# Fitting a helical minibinder to a Treponema denticola immunity protein domain

The target is an immunity protein 43 domain-containing protein from Treponema denticola. Its site is mostly loops, with aromatic rings lying among serines, charged side chains and exposed backbone. A binder must cover the greasy patches while offering partners to the polar groups it buries. All structures and outcomes here come from computer prediction, so real binding may differ.

Target sequence: MVDSNNYWALFEKEGRGAPLSLSEGIMHTEFQKKNPFAPLPSDYGDWRTSVNAPVELPKQLWFVTRDRVYNFDLRFNSAGFIVSHVFLGLLQRHTSTPYVSTPVYMVNKFGDSVAKKEYYYIRFYNYTDLIDHTSSNIVYDKKGFIKKPIELHLRTDISQQVFMTDSSYFFNRLFCTDEFRKACLEASIYGVEFVEALKAGIYKP

Starting binder: DSDEEIEELRELFSELRRLLNDDDTDDEDIYALFNLFRYFIFKHASNAKSDEEKQFFQERAAHARRIEREIRARIRRRR

The predicted pose of the binder on its target:
Amino acid sequence: MVDSNNYWALFEKEGRGAPLSLSEGIMHTEFQKKNPFAPLPSDYGDWRTSVNAPVELPKQLWFVTRDRVYNFDLRFNSAGFIVSHVFLGLLQRHTSTPYVSTPVYMVNKFGDSVAKKEYYYIRFYNYTDLIDHTSSNIVYDKKGFIKKPIELHLRTDISQQVFMTDSSYFFNRLFCTDEFRKACLEASIYGVEFVEALKAGIYKP
Amino acid sequence: DSDEEIEELRELFSELRRLLNDDDTDDEDIYALFNLFRYFIFKHASNAKSDEEKQFFQERAAHARRIEREIRARIRRRR
């Protein structure tokens, strides 16, 4: 069953409405017109700061941005992902991986939508280390954190089709099966490139 | 939040700035260190108990956003 362990890493693919990162905006719990980019006291909360733990998300979020348009289906932000309605539907149909979600409104400083799609903020939780460290070729730092995964092998007993691994190196990285990759391609998922997991640590976009 | 955690974040930030100014550093090495920096911000912030601690990690998250913009600009210039 050598080919049954062929996993893919989901990388950002730059294009119109799909910047390489969402660095031009900030996540808020409400929209404020006076000072739209300034943090609000109501922005403080466990959902903002927790990693790999169940959290209660705000009922809705606002991503206030200097980017003029968004059309991607997946991007990392704020310890989680911003995903389209279509991508969320693929998750619901293909995996039981634990996550929570809430609507996010992508707006400019005037509160006008820059979104071409319906967007949700999602946070995965209760995921474990899924790297096969014995079969992988990984350079570690002095403290034991991954410095460079030259050849990444994931465990052979992963039951989920879409997942994260508990690793600082892959903090912003989603992985999937070939079945999920094919479903994404059939759905014309935009702004994402699928890279073999084996090469996820040496991929240069 | 302990002095050790604060010093760890300060060291990571300083190293990130150094690498961003080094044209010979691979972009993937910068991104790996950036992910470690973000990981520690969020990991340690999960235990923040006071408004002062919450604001500290909020300010570090703002630093991370600025670094991310610099990394994006660097990648575009070097592609």
């Amino acid at each position: 069953m050598v080919d049954s362990n062929n996993y893919w890493a989901l990388f950002e693919k730059e294009g119109r409405g799909a910047p390489l990162s969402l660095s031009e905006g900030i996540m808020h719990t409400e929209f404020q017109k006076k000072n739209p980019f300034a943090p609000l006291p109501s922005d403080y909360g466990d959902w903002r700061t927790s990693v790999n733990a169940p959290v209660e998300l705000p009922k809705q979020l606002w991503f206030v941005t200097r980017d003029r348009v968004y059309n991607f289906d997946l991007r990392f932000n704020s310890a989680g992902f911003i995903v389209s309605h279509v991508f969320l539907g693929l998750l619901q149909r293909h995996t039981s991986t634990p996550y929570v979600s809430t609507p996010v409104y992508m707006v400019n400083k005037f509160g006008d939508s820059v979104a071409k799609k319906e967007y949700y903020y999602i946070r995965f939780y209760n995921y474990t280390d899924l790297i096969d460290h014995t079969s992988s070729n990984i350079v570690y730092d002095k403290k034991g954190f991954i410095k460079k995964p030259i050849e990444l092998h994931l465990r052979t007993d992963i039951s989920q089709q879409v997942f994260m691994t508990d690793s600082s190196y892959f903090f912003n990285r989603l992985f999937c099966t070939d079945e999920f990759r094919k479903a994404c391609l059939e759905a014309s998922i935009y702004g994402v490139e699928f890279v073999e997991a084996l090469k996820a640590g040496i991929y240069k976009p | 939040d302990s002095d050790e955690e604060i010093e760890e974040l300060r060291e990571l930030f300083s190293e990130l700035r150094r690498l961003l100014n080094d044209d010979d550093t691979d972009d993937e090495d910068i991104y790996a260190l950036f992910n470690l920096f973000r990981y520690f911000i969020f990991k340690h912030a999960s235990n923040a108990k006071s408004d002062e601690e919450k604001q500290f990690f909020q300010e570090r998250a703002a630093h991370a956003r600025r670094i991310e913009r610099e990394i994006r600009a660097r990648i575009r210039r070097r592609r």

The binder has 79 residues and three helices, with helices 2 and 3 making most of the contact. Each trial mutates the parent, the best design so far, and is compared with it. Headings name binder residues.

## Trial 1: glutamine in place of Leu36, valine in place of Phe42

The pair brings a predicted gain and becomes the parent. On helix 2, Leu36 lies against the target's Phe145, whereas the polar glutamine meets its Ser168. Phe42 spreads across the target's Arg48, Thr49, Val51, Ser78, Ala79 and Phe171, while valine keeps just Val51 and Phe171. A smaller side chain may let the helix settle better, and the binder's Tyr39 gains a hydrogen bond to the target's Asp166, but neither mutation is tested alone.

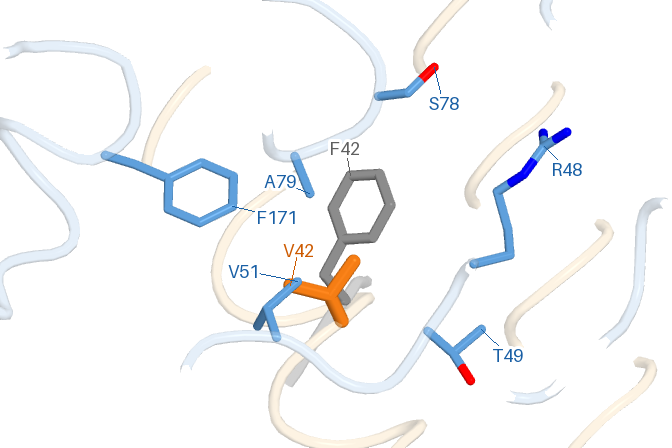
Valine in place of Phe42 near the target's Val51 and Phe171, with the old side chain gray, the new one orange and target residues blue. Throughout, dashed lines are the polar contacts of just the one model drawn; the discussion ignores those that don't recur across predictions.

## Trial 2: aspartate in place of Asn35, phenylalanine in place of Gln58

This variant scores far below the parent and has no reliable placement on the target. Asn35, on helix 2, hydrogen-bonds to the target's Asn172 and Tyr169 backbone. Aspartate has a similar shape but cannot donate hydrogen bonds, a plausible cause. The new ring on helix 3, where Gln58 meets the target's Tyr44, could also contribute.

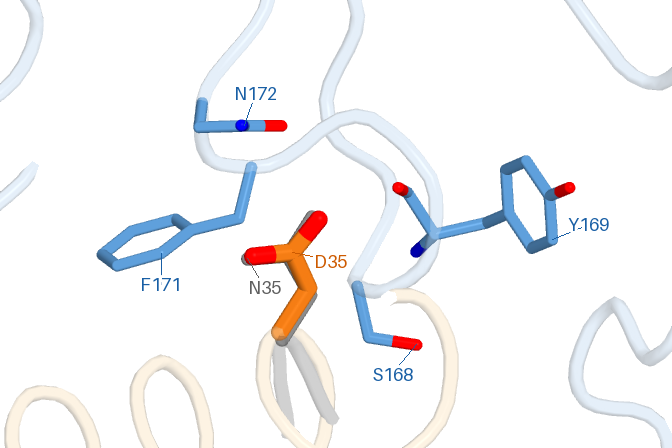
Aspartate in place of Asn35, overlaid on the parent's pose near the target's Tyr169 and Asn172.

## Trial 3: valine in place of Arg65, leucine in place of Glu68

A large predicted loss follows, with no convincing complex. On helix 3, Arg65 rests on the target's Ile26, despite the like charge of its nearby Arg48, and Glu68 lies against its Ser21 and Ser23. Valine may be too short to reach, and leucine offers serine hydroxyls no partner.

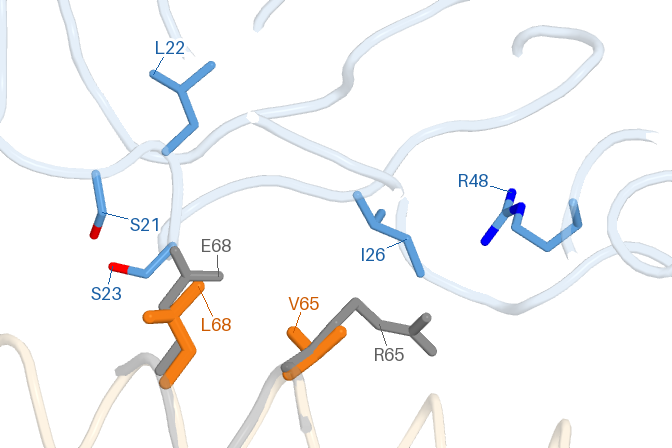
Valine in place of Arg65 and leucine in place of Glu68, overlaid on the parent's pose near the target's Ser21, Ser23 and Ile26.

## Trial 4: arginine in place of Glu28, proline in place of Asn35

These helix 2 mutations are predicted to be severely damaging. Glu28 sits against the target's Lys204, but arginine, which shares lysine's charge, only grazes its Pro205. Proline still touches the target's Asn172 but loses the asparagine's hydrogen bonds and may distort the helix. The binder's neighboring Ala32 and Gln36 also lose their contacts.

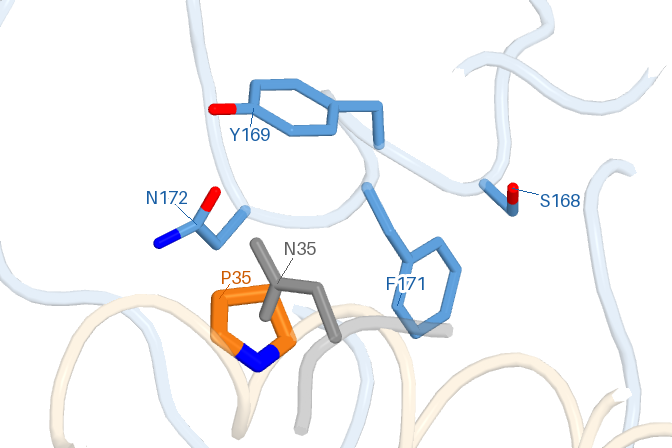
Proline in place of Asn35 beside the target's Tyr169 and Asn172.

## Trial 5: tyrosine in place of both Arg69 and Arg79

The design scores below the parent. On helix 3, Arg69 contacts the target's Ser23, while tyrosine shifts to its Glu24. At the binder's tail, Arg79 forms a salt bridge with the target's Glu14, which neutral tyrosine cannot replace. Removing positive charge near these glutamates may outweigh the salt bridges gained elsewhere.

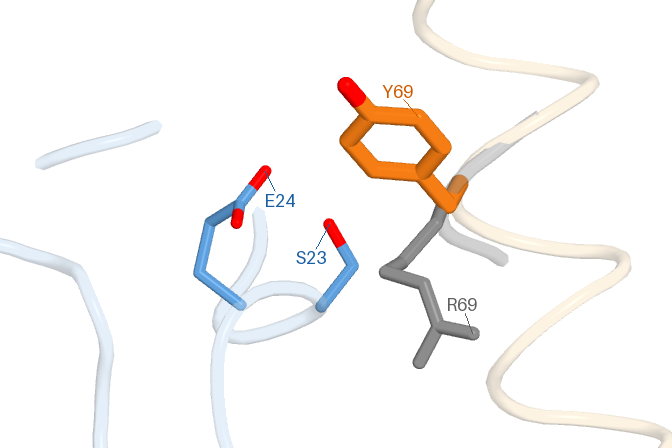
Tyrosine in place of Arg69 near the target's Ser23 and Glu24.

## Trial 6: glutamine in place of Glu28, leucine in place of Tyr39

The predicted loss is large, and the binder's position becomes uncertain. Glutamine removes a negative charge beside the target's Lys204. Tyr39, in the middle of helix 2, covers the target's Ser167, Ser168 and Phe171 and hydrogen-bonds to its Asp166. Leucine has neither the flat ring nor the hydroxyl, though this pair cannot show which mutation matters.

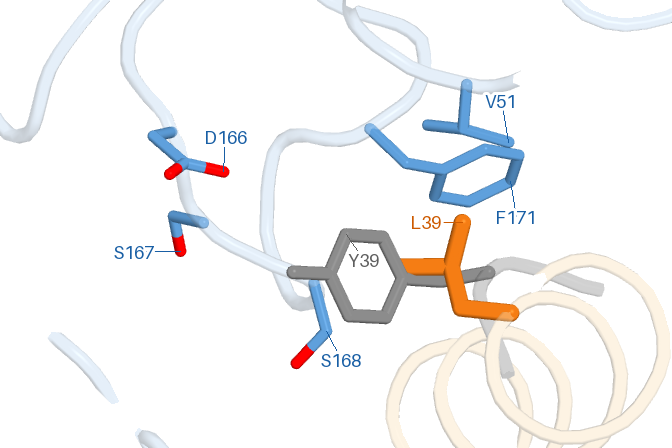
Leucine in place of Tyr39 near the target's Asp166, Ser168 and Phe171.

## Trial 7: alanine in place of Glu8, leucine in place of Gln58

Both together are predicted to be tolerated, and the parent stays. Alanine on helix 1 gives up the salt bridge to the target's Lys143, while leucine keeps the contact with its Tyr44. A new salt bridge from the binder's Asp29 to the target's Lys148 may compensate.

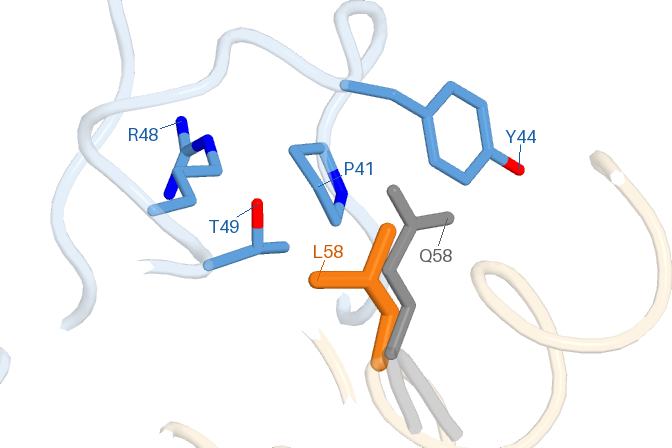
Leucine in place of Gln58 beside the target's Tyr44.

## Trial 8: methionine in place of Gln36, leucine in place of Phe40, aspartate in place of Arg65, tyrosine in place of Arg69

The combination is a predicted loss. On helix 2, methionine reaches the target's Phe145 as well as Ser168, and leucine retains Phe40's contact with Phe145. On helix 3, aspartate loses the arginine's hold on the target's Ile26, and tyrosine touches its Ser23 and Glu24. Both helix 3 arginines have now been replaced in earlier losing variants too, which suggests they matter without isolating either.

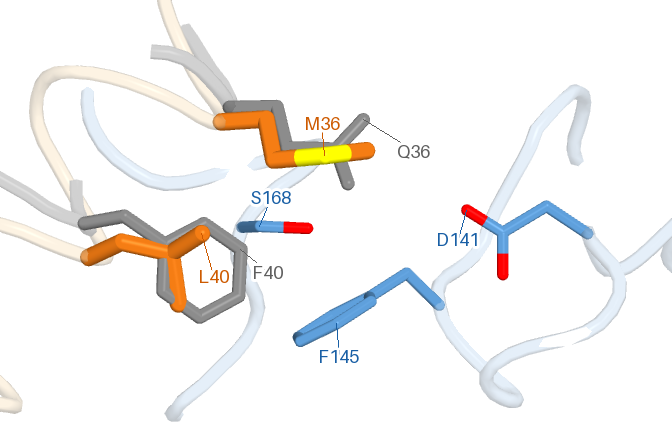
Methionine in place of Gln36 and leucine in place of Phe40 near the target's Phe145 and Ser168.

## Trial 9: tryptophan in place of both Phe40 and Glu68, asparagine in place of Val42, tyrosine in place of Arg72

This set is predicted to be very damaging, leaving no dependable binding arrangement. Tryptophan adds bulk by the target's Phe145, and asparagine brings a polar amide to its hydrophobic Val51 and Phe171. On helix 3, large rings replace Glu68, beside the target's Ser21 and Ser23, and Arg72, which bonds to its Ser21 backbone and Asp67. Crowding and mismatched polarity are both possible causes.

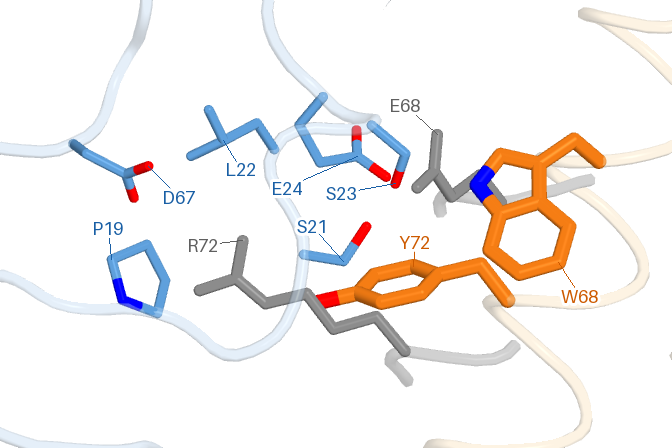
Tryptophan in place of Glu68 and tyrosine in place of Arg72 near the target's Ser21, Ser23 and Asp67.

## Trial 10: glutamine in place of Glu28, phenylalanine in place of Ala61

The variant scores above the parent and replaces it. Where glutamate rests on the target's Lys204, glutamine hydrogen-bonds to its Tyr169 and the backbone of Gly201 and Tyr203. Unlike glutamate, an amide can donate as well as accept. Ala61, on helix 3, makes no lasting contact, but phenylalanine reaches the target's Leu40 and Tyr44, probably filling a hydrophobic gap. Either mutation could drive the gain, though glutamine's presence here points to the loss of Tyr39 as the problem in trial 6.

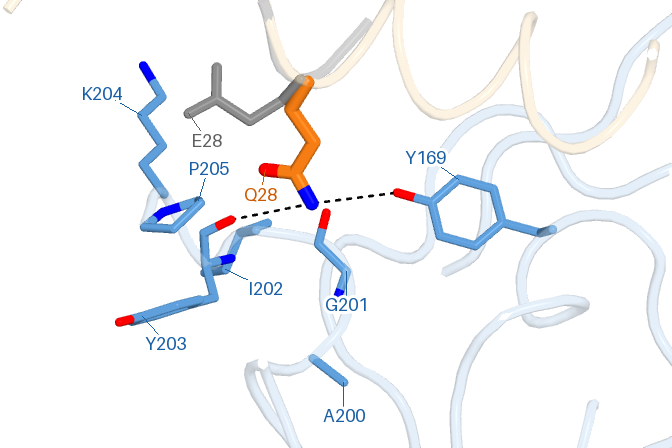
Glutamine in place of Glu28 near the target's Tyr169, Gly201 and Tyr203.

## Trial 11: asparagine in place of Asp29, leucine in place of Ala32, histidine in place of both Tyr39 and Arg76

The result falls far below the parent, with no credible docked structure. Asp29 and Arg76 give up the charges that pair with the target's Lys148 and Glu14. Leucine may crowd the target's Tyr169, against which Ala32 fits. Histidine is smaller and more polar than Tyr39, so it may cover the target's Val51 and Phe171 poorly.

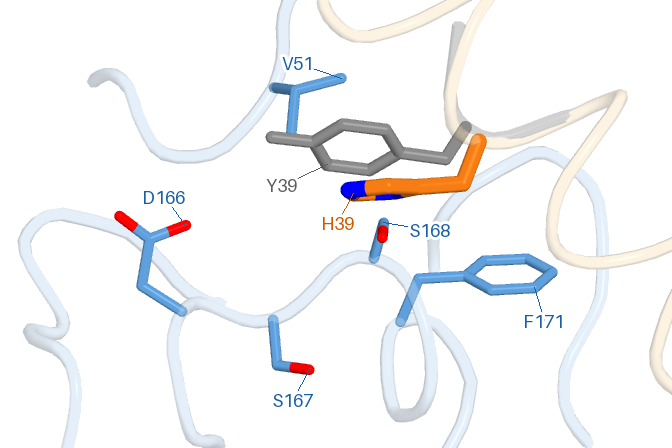
Histidine in place of Tyr39 near the target's Val51, Ser168 and Phe171.

## Trial 12: alanine in place of both Glu8 and Lys54

Here the prediction is a loss. The salt bridge to the target's Lys143 disappears again, while position 54, on helix 3, only brushes the target's Ser42 and Tyr44 with either side chain. The binder's Ala45 also loses a backbone hydrogen bond to Tyr44. Since Ala8 is tolerated in trial 7, the contacts leave the cause unclear.

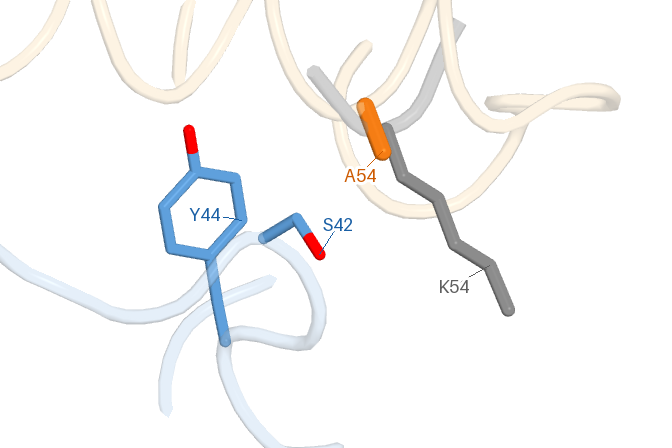
Alanine in place of Lys54 near the target's Ser42 and Tyr44.

## Trial 13: aspartate in place of Arg38, glycine in place of Ser46, glutamate in place of Ala62, valine in place of Arg72

Together these are predicted to be advantageous, and all pass into the new parent. On helix 2, aspartate largely withdraws from the target's Phe76 and Phe171, and glycine from its Thr49. On helix 3, valine gives up bonds to the target's Ser21, Ser23 and Asp67. Glutamate, however, reaches where Ala62 cannot, lying against the target's Pro39 and hydrogen-bonding to its Leu40 backbone. The binder's Gln36 and Glu68 also gain hydrogen bonds to the target's Ser168 and Ser21, respectively. These additions may outweigh the losses, but no single mutation can be credited.

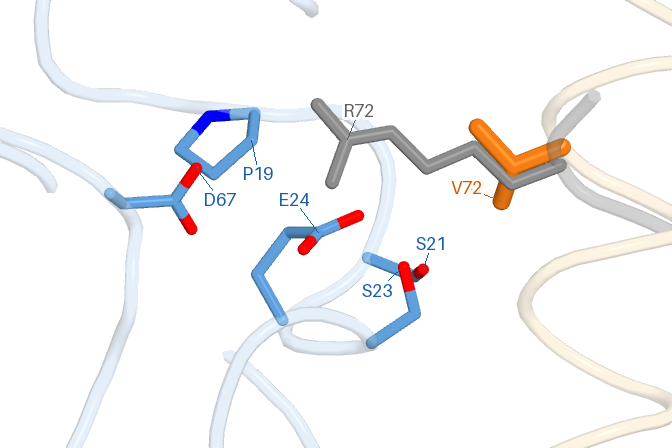
Valine in place of Arg72 near the target's Ser21, Ser23 and Asp67.

## Trial 14: arginine in place of Ala73, histidine in place of Arg78

The variant scores level with the parent, which is retained. Neither helix 3 position holds a contact with the target before or after, which probably explains the indifference.

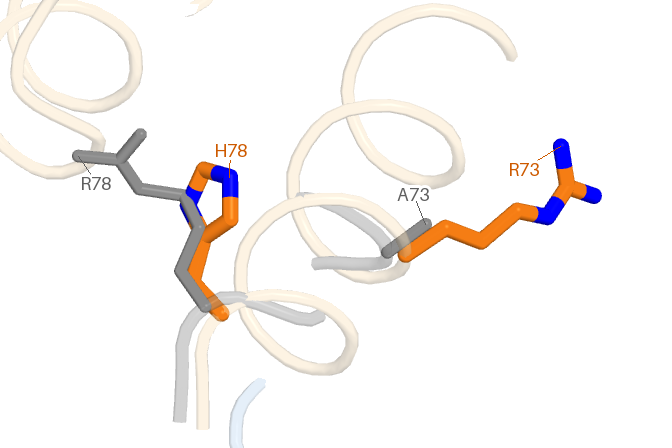
Arginine in place of Ala73 and histidine in place of Arg78, with no target residue near enough to draw.

## Trial 15: serine in place of Asp26, aspartate in place of Glu62

The prediction is essentially unchanged, so the parent stands. Serine, in the loop before helix 2, loses the salt bridge to the target's Lys204. The shorter aspartate hardly reaches the target's Pro39 and Leu40. Both interactions therefore look dispensable, which cautions against attributing trial 13's gain to Glu62.

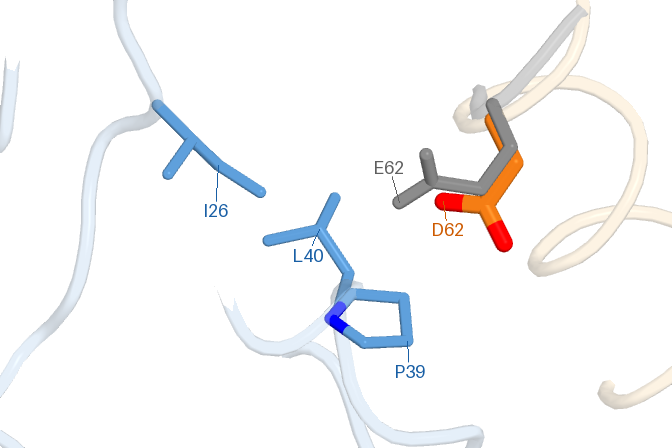
Aspartate in place of Glu62 near the target's Pro39 and Leu40.

## What this target wants from a binder

The best design is that of trial 13, which also carries the mutations of trials 1 and 10. It scores far above the start, with a confidently predicted interface.

Final binder: DSDEEIEELRELFSELRRLLNDDDTDDQDIYALFNQFDYFIVKHAGNAKSDEEKQFFQERFEHARRIEREIVARIRRRR

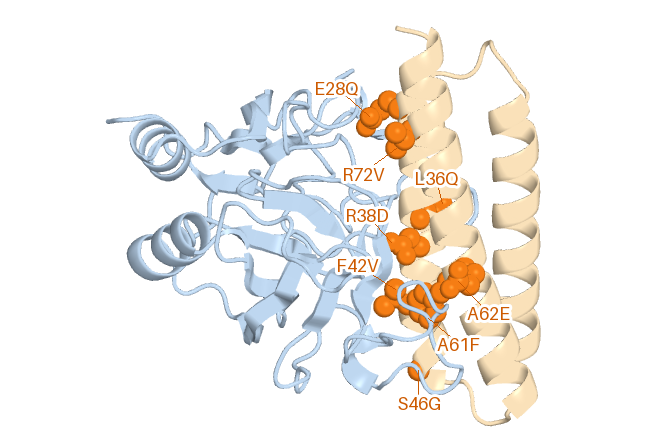
The final complex, with the target pale blue, the binder pale orange and side chains that differ from the start as orange spheres.

On helix 2, the predictions favor a small Ala32 against the target's Tyr169 and amides at 35 and 36 to hydrogen-bond with its Ser168 to Asn172 loop. They favor Tyr39 and a compact, hydrophobic Val42 over the target's Val51 and Phe171, with Phe40 against its Phe145.

On helix 3, they favor an aromatic ring at 61 against the target's Leu40 and Tyr44, a long Arg65 reaching its Ile26, and polar Glu68 and Arg69 along its Ser21 and Ser23. Salt bridges line the rim, though some appear expendable, as do the contacts of Arg38 and Arg72.

Because mutations are always tested in combination, these preferences remain inferences. The predictions argue most consistently against replacing Asn35 or Tyr39, shortening Arg65, putting a hydrophobic side chain at 68 or putting tyrosine at 69.